Side-chain replacements in a minibinder against NADPH-dependent FMN reductase

The binder covered a patch of NADPH-dependent FMN reductase where a loop bearing a methionine ran into a helix bearing two leucines and a phenylalanine, with polar and charged residues alongside. All structures and effects described here came from computational prediction, and none was measured.

Target sequence: MPDIVMISGSPEEKSKSHNVLKTIQQQFQYAELTTKLYSVRNFPAEDILYGQYNSSAFDELKYDISEAHTIIIGTPIYKGAYTGILKALLDLLPQYALRGKRLLPIATAGSMAHLLAIDFAIKPLLSVLGSSEILPGIYIPDENWEKKDSGENVLGESIKNRLNRAIEDIVMFHQKIAG

Starting binder, 94 residues: MSKEEKLDIIKKAASEIKERGESLEDGMYRLKNRFIREKIDAPDAFIIFEYIAFLVQRGNYDAADNVRYFLEEGIEPDPDEAEDLLDDFDDDDN

Co-folded model of the target and the binder:
Amino acid sequence: MPDIVMISGSPEEKSKSHNVLKTIQQQFQYAELTTKLYSVRNFPAEDILYGQYNSSAFDELKYDISEAHTIIIGTPIYKGAYTGILKALLDLLPQYALRGKRLLPIATAGSMAHLLAIDFAIKPLLSVLGSSEILPGIYIPDENWEKKDSGENVLGESIKNRLNRAIEDIVMFHQKIAG
Amino acid sequence: MSKEEKLDIIKKAASEIKERGESLEDGMYRLKNRFIREKIDAPDAFIIFEYIAFLVQRGNYDAADNVRYFLEEGIEPDPDEAEDLLDDFDDDDN
């Protein structure tokens, strides 16, 4: 049973938002927290898009969410909001599925122009799903990525610092509930 | 909010970022907190943020005539399509 469930909302197989989730998953593992990373791509697309609430494909996700204390949702910003497929997946969750859980929203985007999408689109959705404890969101525009001489994209220092503070807060929270 | 009110907010906010010596990132987070606290309506806030980002990124905080023209014509200053591209990310190095 995972301490932390992470949900990746990118429809792309390789994505910056998904990579951020993988990166912080490793840091939680170093802190000896169990994690499970789900992607919208890991489910049958027809079951998501046609609202198959009772499909067994979602049973593990629903169970892991019910047991986890922290949920992390990462998505690219499409048209000023989360992706449509992420919304469709979240629509399949039980009423108040996020009650009692700490939520960290993470968004990637082309620029700082849509920073408000976290507060005006993502957080309201999480609130309707029952969450009352939504951590400050992390917004990662293209300018926070740095390209190494090898051509590899890596996160710049300022965003690493924001991520590390959010990770520390989550780790400390789980240490408290473990004791 | 009127177009003139938006223009005034955009110019003042962009100048404020320059005067404070803030990065665009730090300035936009500060302005977000202010806009939420002041309960600026979402449609207005989105438009204002796009133009602040435009002015600051171009380094021309006095481009008010361009911003006025764009607001009057309904022209977005930059495409802001989320680009979740991984053209350089191949694997985790163990």

From the binder's second helix, Leu24, Met28 and Tyr29 lay against target Met112, while Glu25 and Lys32 formed salt bridges with target Arg162 and Asp119, respectively. From its third helix, Ala42, Ala45, Phe46 and Phe49 together covered target Leu115, Leu116 and Phe120. Every replacement was made in the binder, and each mutant was built on and compared with the running best, initially this design.

Predicted binding was greatly reduced after replacing leucine 24 with isoleucine, phenylalanine 49 with tryptophan and aspartate 88 with tyrosine. Binder Leu24 had touched target Met112, and Phe49 target Leu115 and Leu116, while Asp88 had no lasting contact. The larger ring may have crowded the leucines, but the mutant could not be placed reliably enough to tell.

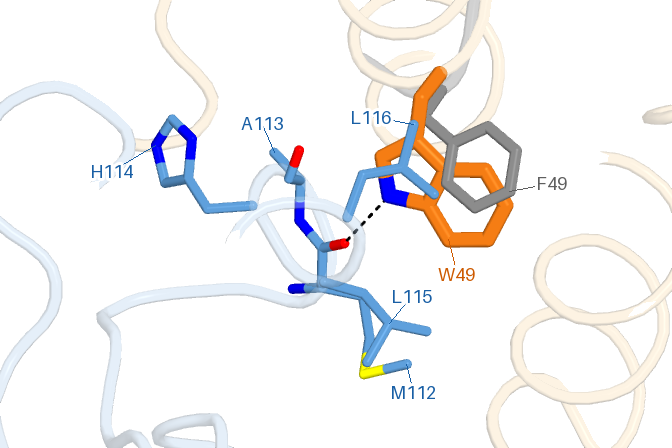
Phenylalanine 49 to tryptophan near target Met112, Leu115 and Leu116, with the old side chain gray, the new one orange and target residues blue. In every panel, a dashed line is a polar contact in that particular model; the text follows the consensus of the predictions, so the two can differ.

With glutamate 50 to tryptophan and aspartate 84 to isoleucine, predicted affinity went down. Binder Glu50 had hydrogen-bonded to target His114, whereas Trp50 rested on target Ala113. Position 84 made no steady contact in either form, so trading a polar bond for bulk was the likelier cause.

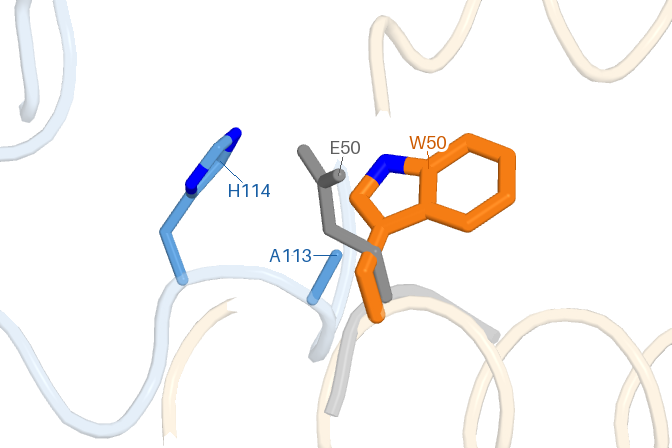
Glutamate 50 to tryptophan beside target Ala113 and His114.

Glutamate 83 to glutamine with aspartate 88 to histidine was computed to be an affinity-reducing change. Neither loop position engaged the target steadily, before or after. Binder Tyr29 lost its hydrogen bond to target Arg162, but no direct contact of the replaced residues explained the result.

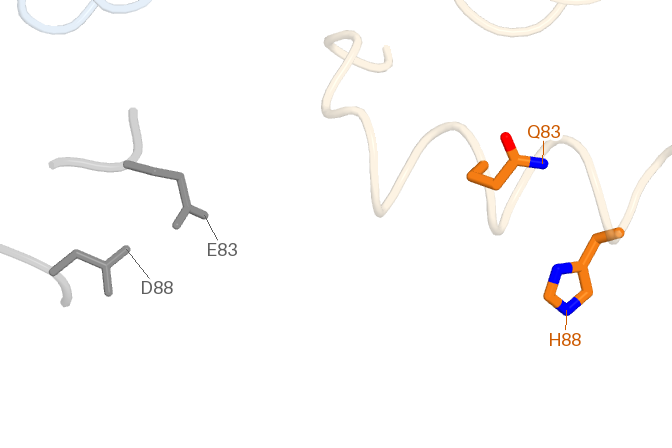
Glutamate 83 to glutamine and aspartate 88 to histidine, with the old binder laid onto the new pose and no target residue near enough to draw.

Modelled binding was weaker after leucine 24 to methionine, alanine 45 to leucine and leucine 86 to tyrosine. Binder Leu24 had met target Met112, Ala45 had met target Phe120, and Leu86 had no regular partner. A leucine may not have fitted where a methyl group faced the target's ring, though no dependable model of the complex emerged.

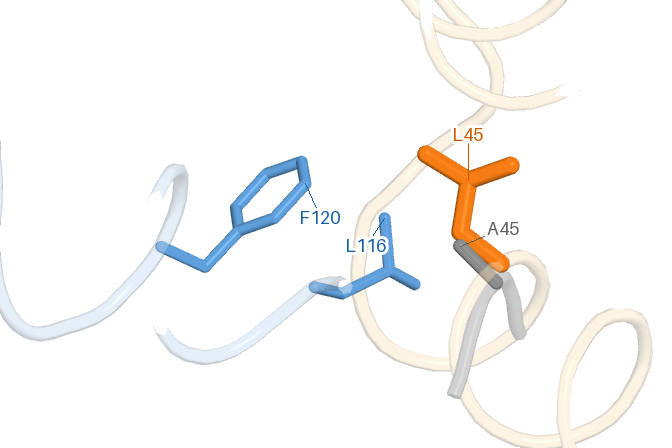
Alanine 45 to leucine near target Leu116 and Phe120.

The mutant carrying tyrosine 29 to isoleucine and leucine 85 to valine was predicted to bind worse, and its placement was uncertain. Binder Leu85 had no steady contact, but Tyr29 had lain against target Met112, Leu115 and Arg162, hydrogen-bonding to that arginine and the backbone of target Tyr139. Isoleucine lacks both the ring and the hydroxyl, which probably mattered.

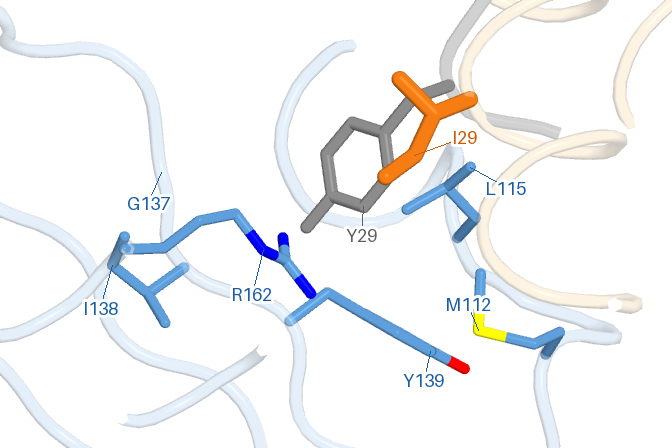
Tyrosine 29 to isoleucine among target Met112, Leu115, Tyr139 and Arg162.

Phenylalanine 49 to valine, glutamine 57 to glutamate and alanine 82 to serine left a much weaker predicted binder, with no trustworthy bound arrangement. Binder Gln57 had only grazed target Ser111 and Glu143, and Ala82 had no lasting contact. Valine was perhaps too short to cover target Leu115 and Leu116 as Phe49 had.

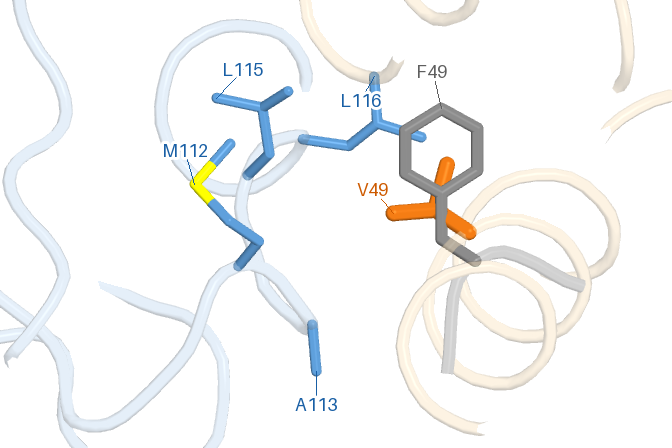
Phenylalanine 49 to valine near target Leu115 and Leu116.

Computed binding was sharply reduced after tyrosine 29 to histidine and leucine 85 to isoleucine, and the complex could not be modelled with confidence. Histidine is aromatic and polar but shorter than tyrosine, so it may have missed the hydrogen bonds to target Tyr139 and Arg162. An effect of the loop replacement could not be excluded.

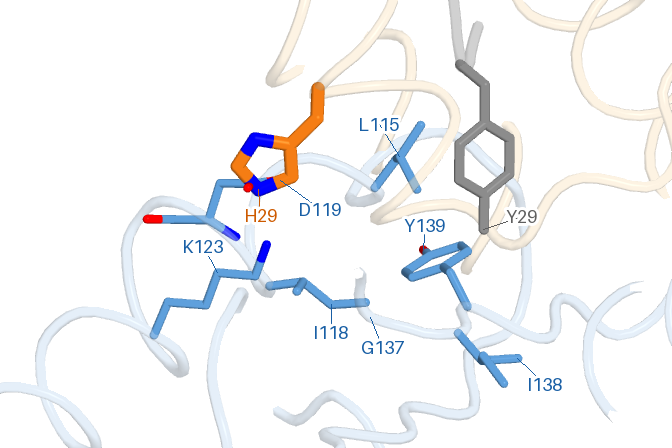
Tyrosine 29 to histidine, laid onto the earlier design's pose, near target Leu115, Ile118 and Tyr139.

With leucine 24 to glutamate and alanine 42 to proline, predicted affinity went up, and this mutant became the running best. Binder Glu24 still touched target Met112, despite the like charge of target Glu143 nearby. Pro42 kept the contact with target Phe120, which binder Ile36 now joined, while binder Glu25 lost a hydrogen bond to target Asn144. Proline restricts the backbone and may have steadied the start of the third helix, but neither replacement was tested alone.

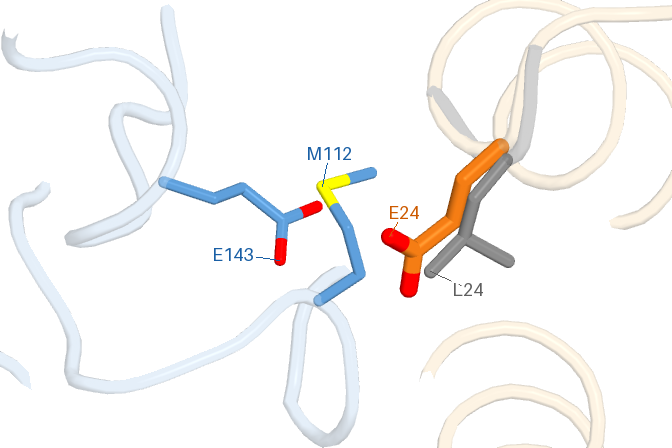
Leucine 24 to glutamate beside target Met112 and Glu143.

Glutamate 25 to arginine with glutamate 50 to arginine was predicted to be a strongly affinity-reducing change. Binder Glu25 had formed a salt bridge with target Arg162 and a hydrogen bond with target Ser158. Arg25 instead put a positive charge beside that arginine, presumably repelling it. Binder Arg50 merely brushed target Ala113 and His114, losing the bond to the histidine, and the binder shifted.

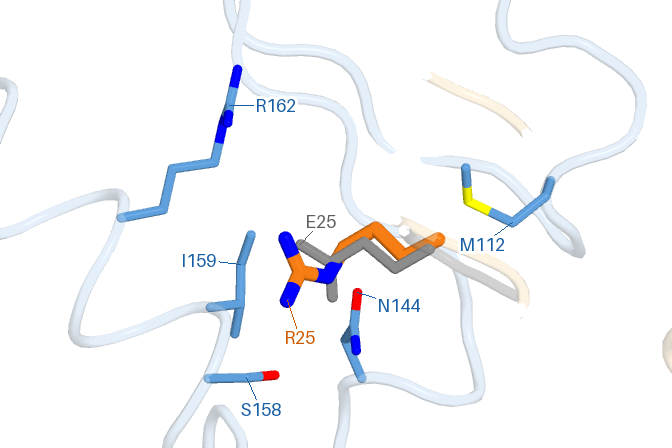
Glutamate 25 to arginine near target Asn144, Ser158 and Arg162.

Expected binding was weaker after glutamate 24 to lysine and alanine 53 to phenylalanine. Binder Lys24 removed the like-charge pairing with target Glu143 but let go of target Met112. Phe53 added target Ser111 to the alanine's contacts with Met112 and Ala113, yet the binder moved and its Glu25 no longer lay against target Arg162. The added bulk may have displaced it.

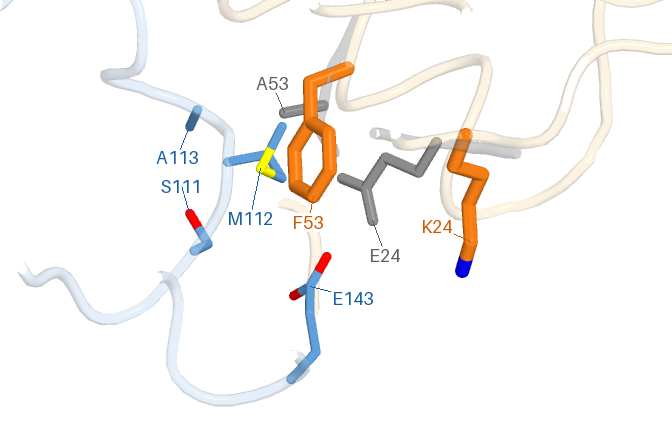
Alanine 53 to phenylalanine and glutamate 24 to lysine around target Ser111, Met112, Ala113 and Glu143.

The mutant with tyrosine 29 to tryptophan and phenylalanine 49 to tryptophan was modelled as binding worse. Binder Trp29 reached target Ile118 but gave up target Met112 and the backbone hydrogen bond to target Tyr139. Trp49 kept both target leucines and bonded to the Met112 backbone. Elsewhere, binder Glu24 and Phe46 lost target Met112 and Ala117, respectively, suggesting that the larger rings fitted at their neighbours' expense.

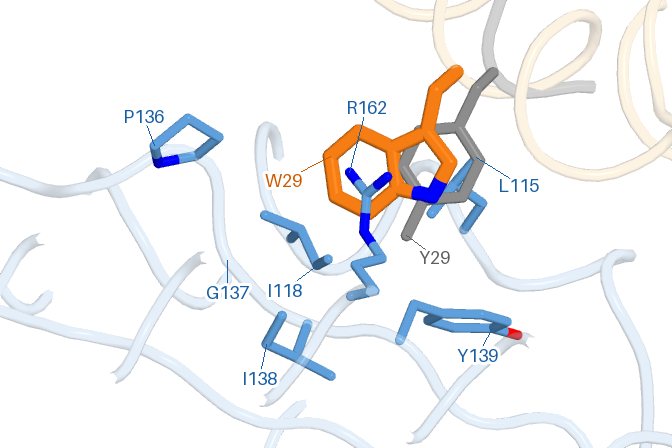
Tyrosine 29 to tryptophan among target Leu115, Ile118, Tyr139 and Arg162.

Glutamate 25 to glutamine and phenylalanine 46 to methionine left a stronger predicted binder, which became the running best. Binder Gln25 exchanged its links to target Ser158 and Arg162 for contact with Met112 and a hydrogen bond to Asn144, so the salt bridge appeared dispensable. Binder Met46 kept target Leu116 and Phe120 but not Ala117. The gain, attributable only to the pair, came although binder Tyr29 lost its bond to target Tyr139 and binder Ile36 left target Phe120.

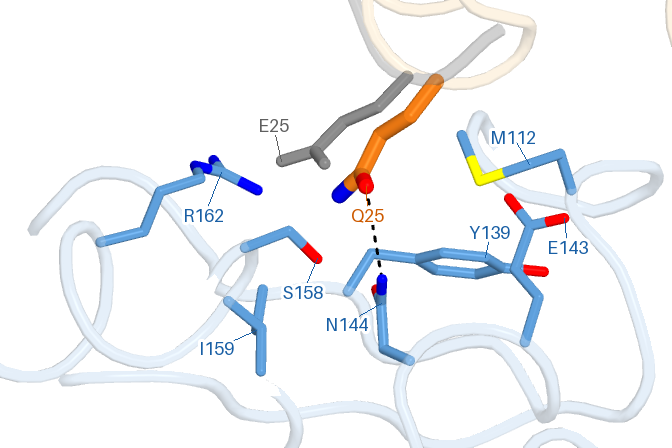
Glutamate 25 to glutamine near target Met112, Asn144, Ser158 and Arg162.

Predicted binding was greatly reduced after alanine 45 to methionine and phenylalanine 49 to leucine. Binder Met45 gained target Leu116, but Leu49 lost target Leu115, and binder Met46 and Ala53 parted from target Phe120 and Ala113, respectively. New polar links, including a salt bridge from binder Asp26 to target Arg162, apparently could not repay the disturbed nonpolar packing.

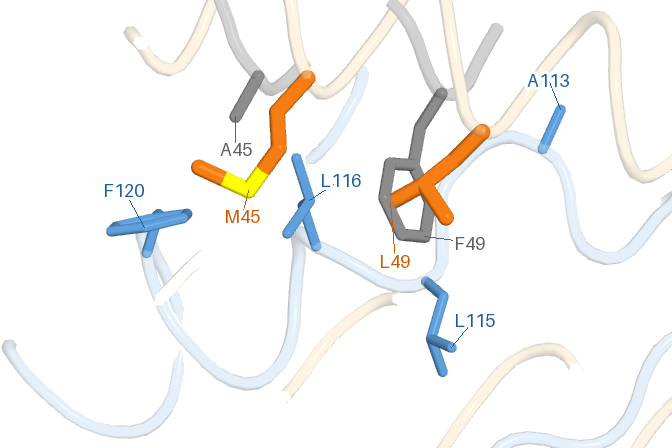
Phenylalanine 49 to leucine and alanine 45 to methionine near target Leu115, Leu116 and Phe120.

With alanine 45 to tyrosine and glutamine 57 to valine, computed affinity fell steeply, and no reliable placement was found. Binder Gln57 had only skimmed target Ser111, whereas Ala45 had sat against target Phe120. Crowding there seemed plausible, as with leucine and methionine earlier.

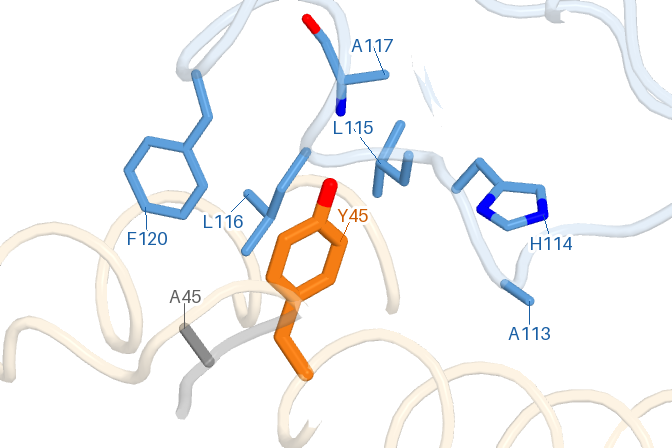
Alanine 45 to tyrosine near target Leu116, Ala117 and Phe120.

Methionine 28 to isoleucine, proline 42 to aspartate and phenylalanine 49 to leucine were together predicted to be strongly affinity-reducing. The old residues had covered target Met112, Phe120 and the leucine pair, respectively. Placing a charge against the phenylalanine was probably costly, but the new contacts were too uncertain to read.

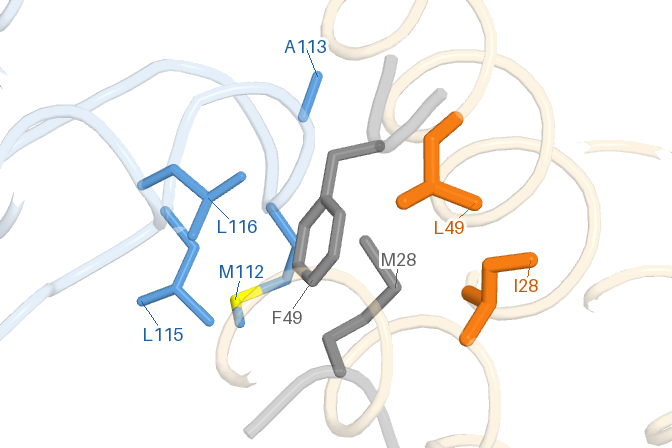
Phenylalanine 49 to leucine and methionine 28 to isoleucine, laid onto the earlier design's pose, near target Met112, Leu115 and Leu116.

Modelled binding was stronger after proline 43 to alanine, phenylalanine 49 to methionine and glutamine 57 to glutamate, and all three were kept. Binder Met49 held both target Leu115 and Leu116, Glu57 grazed target Ser111 and Met112, and position 43 still had no steady contact. The binder shifted, bringing its Ile36 onto target Leu116 and Phe120. Long, flexible methionine may have preserved a reach that valine and leucine lacked, although its contribution was not isolated.

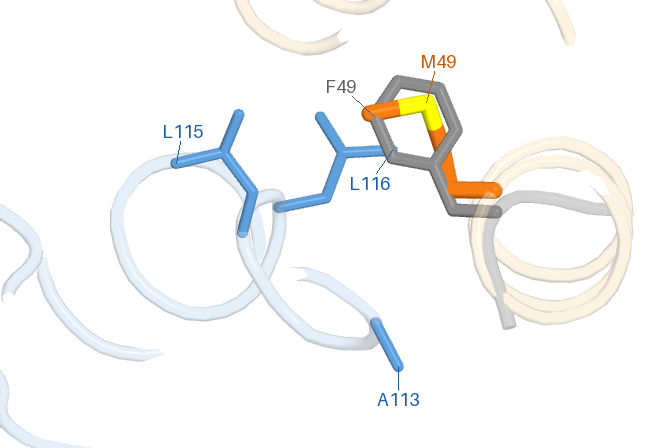
Phenylalanine 49 to methionine beside target Ala113, Leu115 and Leu116.

This mutant was the best overall, with a confidently modelled interface and far better predicted binding than the start. It carried the new residues Glu24, Gln25, Pro42, Ala43, Met46, Met49 and Glu57.

Final binder: MSKEEKLDIIKKAASEIKERGESEQDGMYRLKNRFIREKIDPADAMIIMEYIAFLVERGNYDAADNVRYFLEEGIEPDPDEAEDLLDDFDDDDN

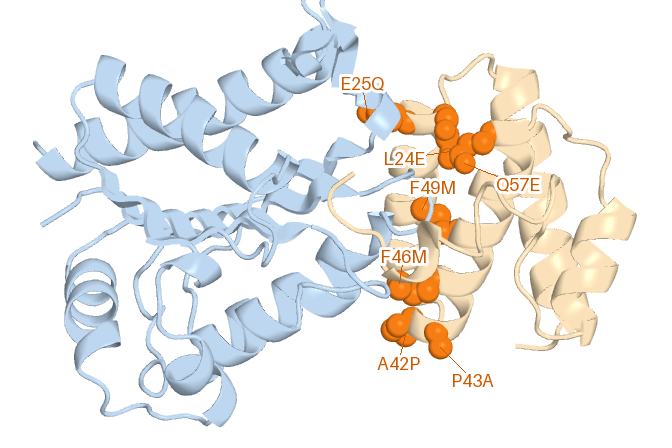
The whole final complex, with the target pale blue, the binder pale orange and side chains that differ from the start as orange spheres.

The predictions favored close nonpolar coverage of target Met112, Leu115, Leu116 and Phe120. The binder supplied it through Met28, Tyr29, Ile36, a compact Pro42 and flexible methionines at 46 and 49. Around this core, they favored binder Glu24 against target Met112, a neutral Gln25 bonding to target Glu143 and Asn144, the Tyr29 hydrogen bond to target Arg162, and a positive Lys32 opposite target Asp119, although Lys32 and Ile36 were never varied.

Because replacements always came in groups, preferences at single binder positions remained inferences. With that caution, the predictions favored keeping tyrosine at 29, glutamate at 50 and small alanines at 45 and 53. They argued against positive charge at 24, 25 or 50, aspartate at 42, and either a short branched side chain or a bulky tryptophan at 49.